# Mutating a minibinder against an AIG2-like protein

The target is a gamma-glutamylcyclotransferase AIG2-like domain-containing protein from Lentisphaeria.

Target sequence: MNALYAYFAYGSNLMPDRLLQRCPTAVPYAPAILPNYRLTERLYADVDFTPRAKVHGFVYLLRAQDVARLDRYEGYPRIYCRYTVDVILDDGTELPALIYEMTPKTKEIRNGLPYPEDYRKICREGANLHRIHNHFIRKRRRK

Starting binder sequence: MVDDEEFYARHARIMRKVFMRRNPSPEQIRERIASLIELYQEVDPENPVHRRIVLAAIRYLKSRL

In silico complex, binder last:
Amino acid sequence: MNALYAYFAYGSNLMPDRLLQRCPTAVPYAPAILPNYRLTERLYADVDFTPRAKVHGFVYLLRAQDVARLDRYEGYPRIYCRYTVDVILDDGTELPALIYEMTPKTKEIRNGLPYPEDYRKICREGANLHRIHNHFIRKRRRK
Amino acid sequence: MVDDEEFYARHARIMRKVFMRRNPSPEQIRERIASLIELYQEVDPENPVHRRIVLAAIRYLKSRL
């Protein structure tokens, strides 16, 4: 019994080229909001539970083997942990979706480390493609 | 809540952005369709939303051939 899994992307996996390379059978679904979290830079994209904040992202449908491939890419369970939360679609519908969040140890080690420039560009392009508003990608202006 | 035509129109725009931006060859499109057909056979029949999305993706890609 293999169900499809909704997966909420908020970092470089917003970029379809990257996601499809890792998850070849992924199907795009819809933009969504992860409530009560804030997008945080820790060398790569991460989220922190933050009441009243929100993270804009995009939902793909994945088969189980694509989730397994994502687990390997994300270094689950050592680098990122994975769990299901409700995200909110544009029509207000709540949808259970998988997210990856860095483990507490990884957050401690990588706290305060900005994105490398090439990673930032990929995240920005992915967000722009999906018309995701800038909240989590645009922490600052260029000098 | 959203009727079928509105849903498919929005989803088609998403599909165009995701799959067509790199100008895939007809062979690349056919390979993707084959993969989605395999996926469709695995979708839980009791999840009409997932079935609708996968079928919409297949139909969109076929229209690009």
């Amino acid at each position: 019994m293999n169900a499809l899994y909704a997966y909420f992307a908020y970092g470089s996996n917003l970029m379809p080229d990257r996601l499809l390379q890792r998850c070849p059978t992924a199907v795009p679904y819809a933009p969504a909001i992860l409530p009560n979290y804030r997008l945080t830079e820790r060398l790569y994209a991460d989220v922190d539970f933050t009441p009243r904040a929100k993270v804009h992202g995009f939902v793909y449908l994945l088969r189980a083997q694509d989730v397994a491939r994502l687990d390997r890419y994300e270094g689950y369970p050592r680098i990122y942990c994975r769990y299901t939360v409700d995200v909110i679609l544009d029509d207000g519908t709540e949808l259970p979706a998988l997210i990856y969040e860095m483990t507490p140890k990884t957050k401690e080690i990588r706290n305060g480390l900005p994105y490398p420039e090439d990673y930032r560009k990929i995240c920005r392009e992915g967000a722009n493609l999906h018309r995701i508003h800038n909240h989590f990608i645009r922490k600052r202006r260029r000098k | 809540m959203v009727d079928d035509e509105e849903f498919y129109a929005r989803h088609a725009r998403i599909m165009r952005k995701v799959f067509m931006r790199r100008n895939p060859s007809p062979e690349q499109i056919r390979e993707r369709i084959a993969s989605l057909i395999e996926l469709y056979q695995e979708v839980d029949p009791e999840n009409p939303v997932h079935r609708r999305i996968v079928l919409a993706a297949i139909r969109y890609l076929k229209s690009r051939l």

Every structure here is computed, and every binding outcome is inferred from those predictions without any measurement.

## The binder's first and second helices

Q: What do V18I in the binder's first helix and S35E in its second do together?

A: Predicted affinity falls sharply, so the starting binder remains the working design. Binder Val18 rests against target Pro16 and Pro28, while Ser35 grazes target Thr25. The mutant cannot be placed reliably on the target, and either the extra bulk or the new charge could be responsible.

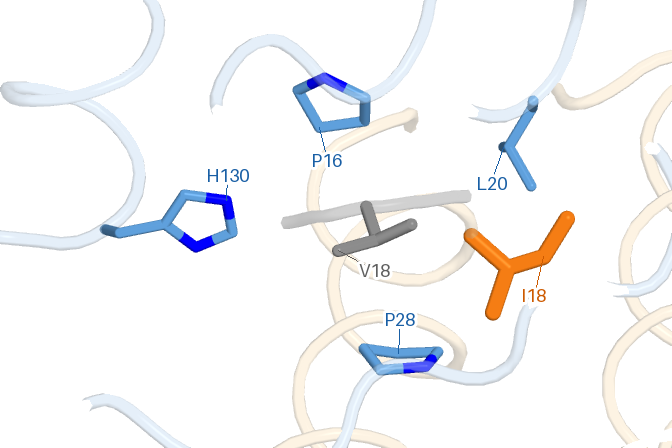
V18I overlaid on the earlier pose, with the old side chain gray, the new one orange, and target Pro16, Leu20, Pro28 and His130 blue. These views use one predicted model apiece and draw its polar contacts as dashes; the text follows the consensus of the predictions, so the two can differ.

Q: How does V18L fare alongside V43L, in a binder loop?

A: This mutant scores far below the working design and has no dependable pose. The valine at 18 meets the two target prolines, and the one at 43 meets target Leu4. Leucine is also hydrophobic but longer and differently branched, so shape may matter at one or both sites.

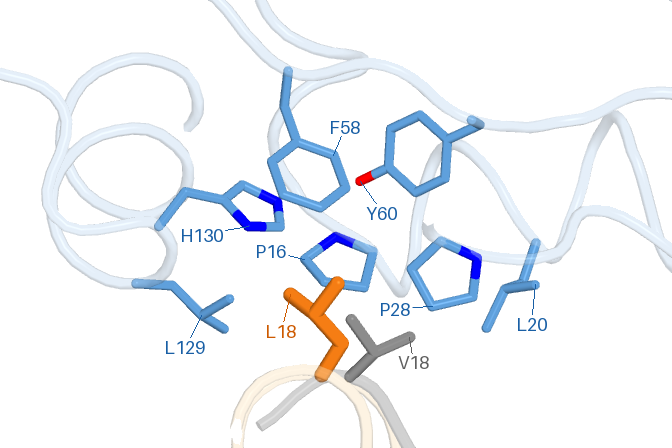
V18L overlaid on the earlier pose, with target Pro16, Leu20, Pro28, Phe58 and Leu129.

Q: What follows from combining K17Q, R22N and L39W?

A: Predicted binding is greatly reduced, and the binder's placement becomes uncertain. Binder Lys17 lies against target Leu129, Arg22 forms a salt bridge with target Asp17, and Leu39 contacts target Leu4 and Arg63. Asparagine cannot keep that salt bridge and tryptophan may crowd its site, but the effects cannot be separated.

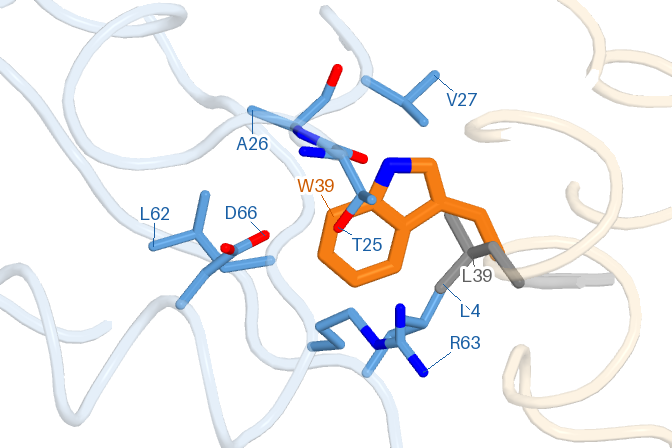
L39W overlaid on the earlier pose, with target Leu4, Thr25, Val27, Leu62 and Arg63.

Q: What about S35F alone, in the second helix?

A: The mutant is less likely to bind, by the model. The binder's small serine only brushes Thr25 in a target loop. A phenyl ring may need more room than this spot offers, though there is no trustworthy pose to confirm it.

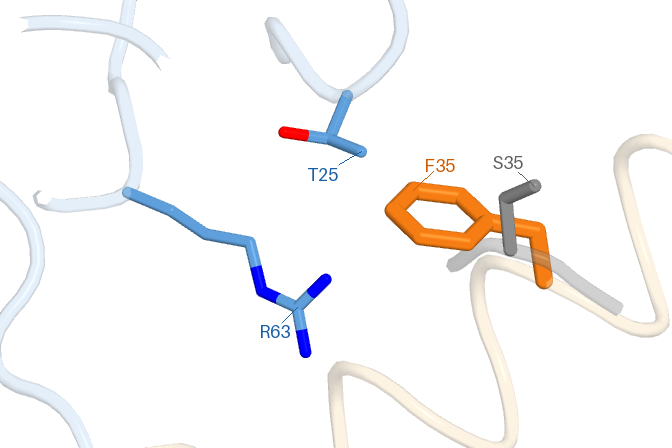
S35F with target Thr25 and Arg63.

Q: What is the effect of F7L, early in the first helix?

A: Predicted affinity drops steeply. Binder Phe7 has no consistent target partner and the mutant has no reliable pose, so contacts do not explain the result. The ring might support the binder's own fold.

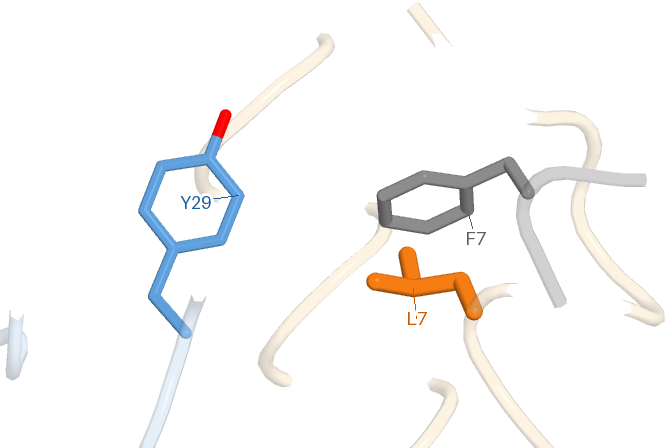
F7L with target Tyr29.

## Helix faces and connecting loops

Q: How do L36T in the second helix and I53V in the third compare with the working design?

A: They score far below it, with no convincing bound arrangement. Binder Leu36 lightly touches target Val27, and Ile53 sits against target Tyr29 and Leu61. Both mutations remove hydrophobic surface facing the target's strands, which plausibly loosens the fit.

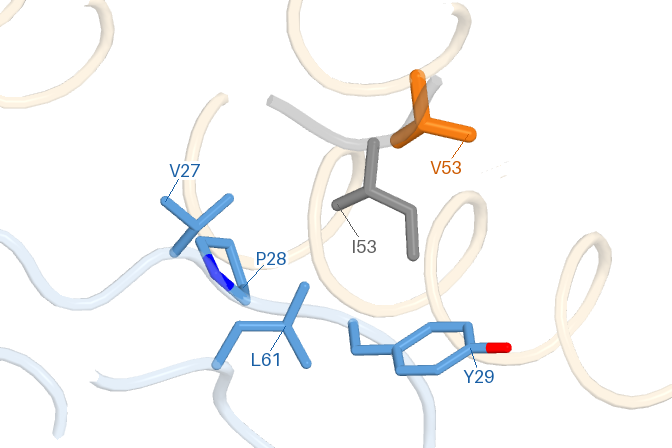
I53V overlaid on the earlier pose, with target Val27, Pro28, Tyr29 and Leu61.

Q: What happens with V2R and K17G, both in the first helix?

A: Predicted binding is much reduced, and the pose is unresolved. Binder Val2 only skims target Asp91, whereas Lys17 leans on target Leu129 near the like-charged target Arg131. Glycine removes that side chain and tends to destabilize helices, making it a suspect, although V2R may contribute.

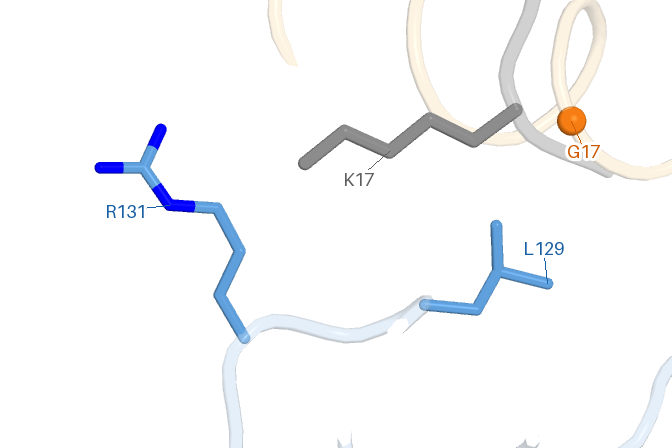
K17G with target Leu129 and Arg131.

Q: What does R21F do in the loop after the first helix?

A: It causes a large fall in predicted affinity. Binder Arg21 both pairs its charge with target Asp17 and lies against target Leu129. Phenylalanine can offer packing but no salt bridge, and the mutant finds no secure placement, suggesting that the charge pair matters.

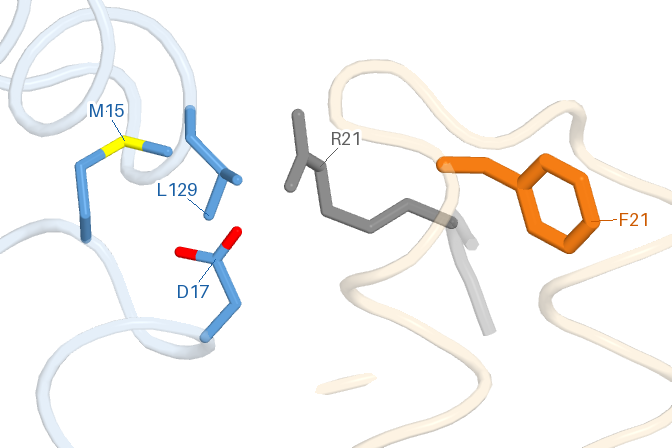
R21F with target Met15, Asp17 and Leu129.

Q: How do H11R and I14Y in the first helix fare with H50Y in the third?

A: By the model, this mutant is far less likely to bind. Binder His11 hydrogen-bonds to the backbone of target Pro28, Ile14 contacts target Pro28 and Phe58, and His50 meets target Leu4 and Leu61. All three side chains grow, and without a credible pose none can be singled out.

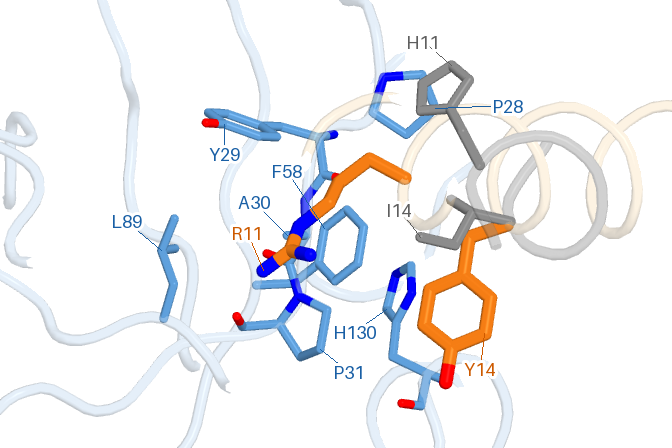
I14Y and H11R overlaid on the earlier pose, with target Pro28, Tyr29, Ala30, Pro31 and Phe58.

Q: What comes of A57V in the third helix?

A: It scores far below the working design. Binder Ala57 just reaches target Val27, and with valine the binding position becomes uncertain. A branched side chain may be too bulky here, or may suit the helix less well.

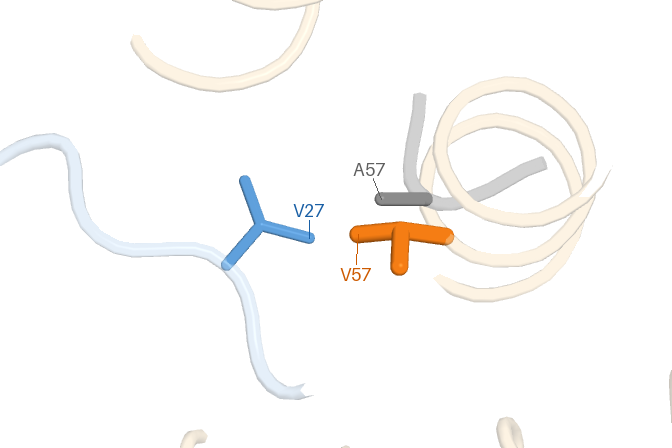
A57V with target Val27.

Q: And V43F, in the loop after the second helix?

A: Predicted affinity falls a long way, leaving no clear pose. Binder Val43 nestles against target Leu4. Both this mutant and the earlier one containing V43L enlarge the side chain, and their outcomes are consistent with limited room beside the target's N-terminal loop.

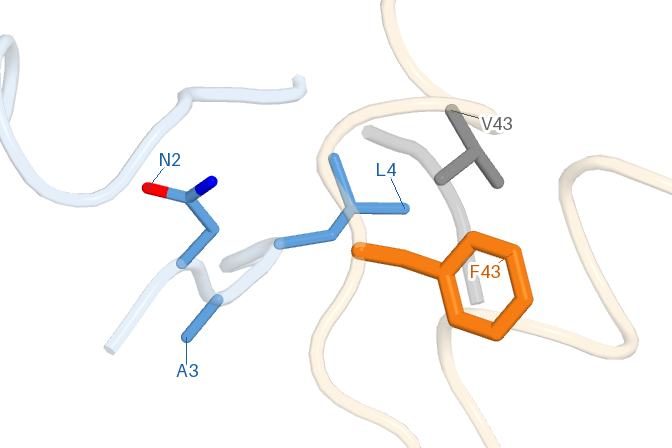
V43F with target Asn2, Ala3 and Leu4.

Q: What is the result of pairing H11K with L39A?

A: Predicted binding is heavily reduced, and the starting sequence is still the working design. Lysine may fail to reproduce binder His11's hydrogen bond to target Pro28, while alanine removes most of the side chain that meets target Leu4 and Arg63. The modelled complex is too uncertain to distinguish these explanations.

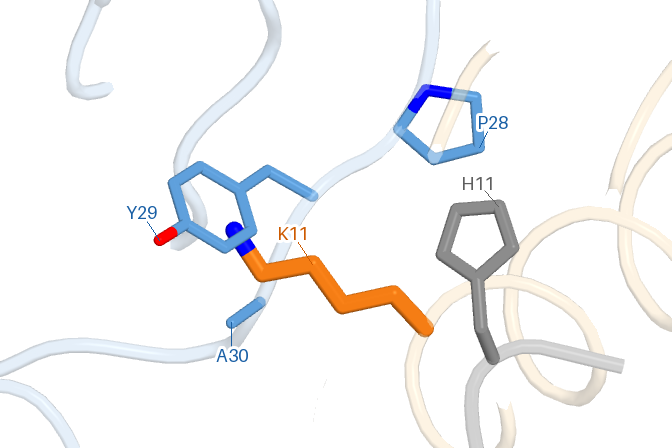
H11K overlaid on the earlier pose, with target Pro28, Tyr29 and Ala30.

## The charged patch at the end of the first helix

Q: What does K17R do on its own?

A: Predicted affinity rises, and this mutant becomes the working design. Binder Arg17 keeps lysine's contact with target Leu129, adds a hydrogen bond to that residue's backbone, and lies against target Arg131. Binder His11 also gains contact with target Tyr29. The two positive charges remain close, so arginine's broad, hydrogen-bonding guanidinium group seems to offer enough to outweigh any repulsion.

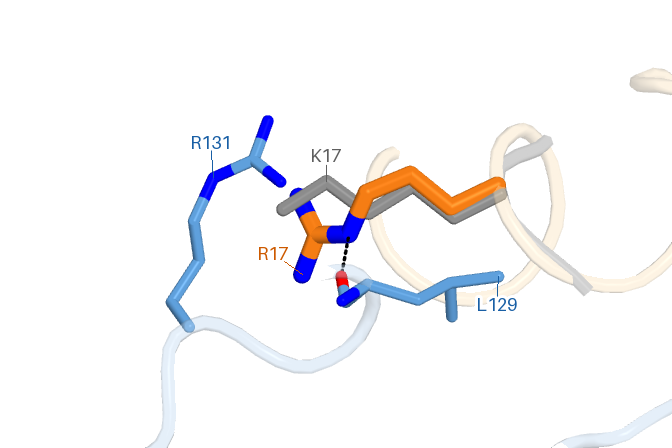
K17R with target Leu129 and Arg131.

Q: With K17R in place, what do R22H in the loop and I37E in the second helix do?

A: Predicted binding is improved, and both mutations are carried forward. Binder His22 makes a hydrogen bond to target Asp17 where arginine made a salt bridge, preserving a polar link with a shorter side chain. Binder position 37 has no consistent target contact before or after. Glutamate there might help the binder itself, but the contacts do not show which mutation brings the gain.

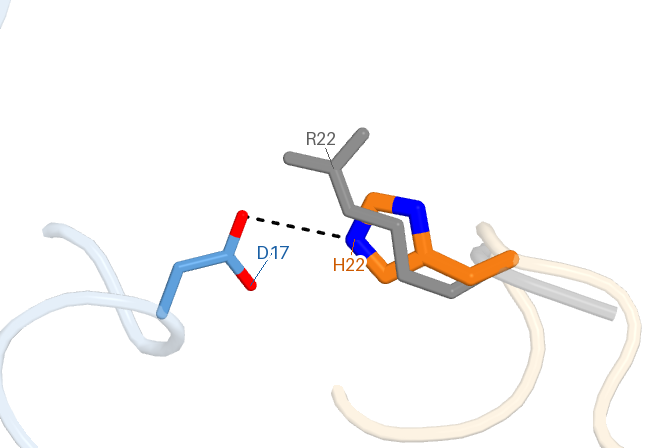
R22H with target Asp17.

## The target's strands and neighbouring loops

Q: What happens when H11R, L36V and H50Y change one position in each helix?

A: The mutant scores above the working design and replaces it. Binder Arg11 hydrogen-bonds to the backbones of target Pro28 and Tyr29, where histidine bonded only to the first. Binder Val36 settles against target Val27, which leucine merely grazed. Binder Tyr50 keeps histidine's contacts with target Leu4 and Leu61, and its larger ring also reaches target Tyr29 and Leu95.

Elsewhere, binder Arg21, Arg32 and Ser35 gain contact with target Pro16, Leu20 and Thr25, respectively, while binder Ile14 leaves target Phe58 and binder Met15 leaves target Pro28. Added hydrogen bonding and broader packing probably help, though no single mutation can take the credit. H11R and H50Y also appeared in the poorly scoring mutant with I14Y, which casts suspicion on I14Y, but other binder positions differ too.

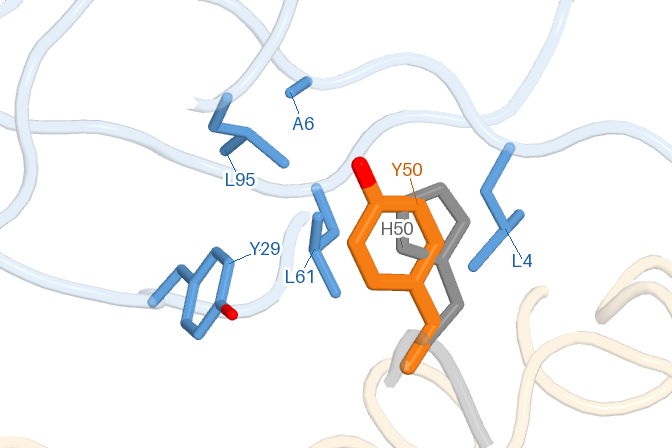
H50Y with target Leu4, Ala6, Tyr29, Leu61 and Leu95.

Q: How does the working design respond to I53W in the third helix?

A: Its predicted affinity falls sharply, so isoleucine stays. Binder Ile53 contacts both target Tyr29 and Leu61, whereas tryptophan keeps only the tyrosine. Binder Ala57 also loses touch with target Val27, suggesting that the bulky indole props the helix away from the strands.

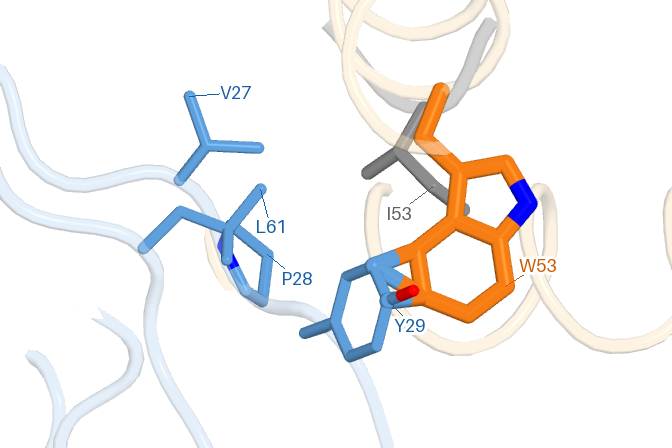
I53W with target Val27, Pro28, Tyr29 and Leu61.

Q: What about R32I in the second helix, P45Y in the following loop and V54I in the third helix?

A: The model makes this mutant far less likely to bind, and it is set aside. Binder Arg32 touches target Leu20 and hydrogen-bonds to the backbone of target Pro24, while Pro45 meets target Asn2. Neither replacement holds a steady contact. Binder Arg21 and His22 also lose packing against target Pro16 and Asp17, and binder Glu42 loses a backbone hydrogen bond to target Ala3. Binder Ile54 sits more firmly on target Leu61 than valine did, and Met15 regains target Pro28, but these gains apparently cannot compensate.

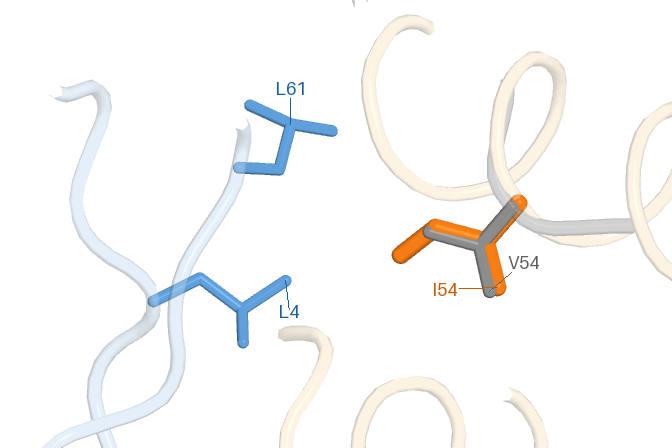
V54I with target Leu4 and Leu61.

Q: What does R11F do in the first helix?

A: Predicted binding is reduced, and arginine is kept. Phenylalanine's side chain cannot donate hydrogen bonds to the target backbone, and it only brushes target Val27, Pro28 and Tyr29. Binder Ile14 and Met15 recover their earlier contacts, but binder Arg21, His22 and Tyr50 lose packing against target Pro16, Asp17 and Tyr29, respectively. This stretch of target backbone appears to favor a polar partner.

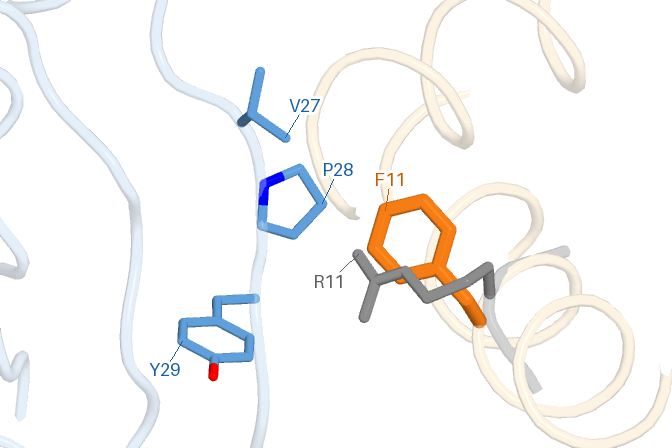
R11F with target Val27, Pro28 and Tyr29.

## The whole interface

The best design overall carries H11R, K17R, R22H, L36V, I37E and H50Y. Its predicted binding is far better than that of the starting binder, and its interface is modelled with confidence.

Final binder sequence: MVDDEEFYARRARIMRRVFMRHNPSPEQIRERIASVEELYQEVDPENPVYRRIVLAAIRYLKSRL

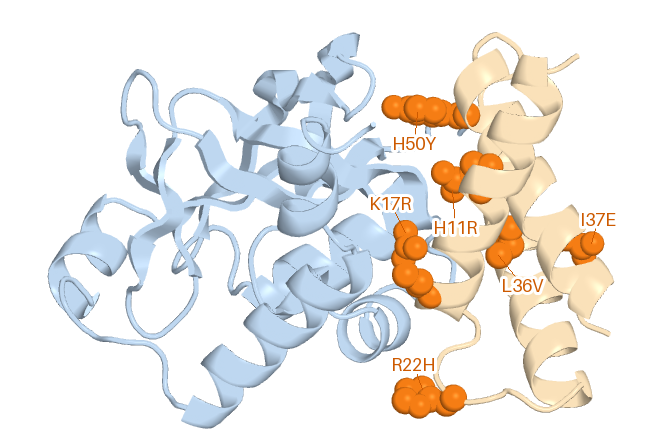
The final complex, with the target pale blue, the binder pale orange, and side chains that differ from the start shown as orange spheres.

The predictions favor closely fitted hydrophobic side chains across the middle of the interface. Binder Ile14, Val18 and Phe19 gather around target Pro28. Binder Val36, Leu39 and Ala57 cover target Val27, while binder Val43, Tyr50 and Ile53 together cover target Leu4, Tyr29 and Leu61.

Around this packing, they favor polar side chains with specific partners: arginines at binder positions 11 and 32 to bond to the target backbone, and binder Arg21 and His22 to engage target Asp17. Arginine at binder position 17, against target Leu129 and Arg131, is the only gain isolated by a single mutation, although its backbone hydrogen bond does not persist in the final model.

The predictions argue against replacing binder Arg11 or Arg21 with phenylalanine, and against the added bulk of S35F, V43F, I53W and A57V. They also favor keeping binder Phe7, despite its lack of a steady target contact. Enlarging binder Val18, resizing Leu39 or removing Arg32 looks risky as well, though that evidence comes only from combined mutations.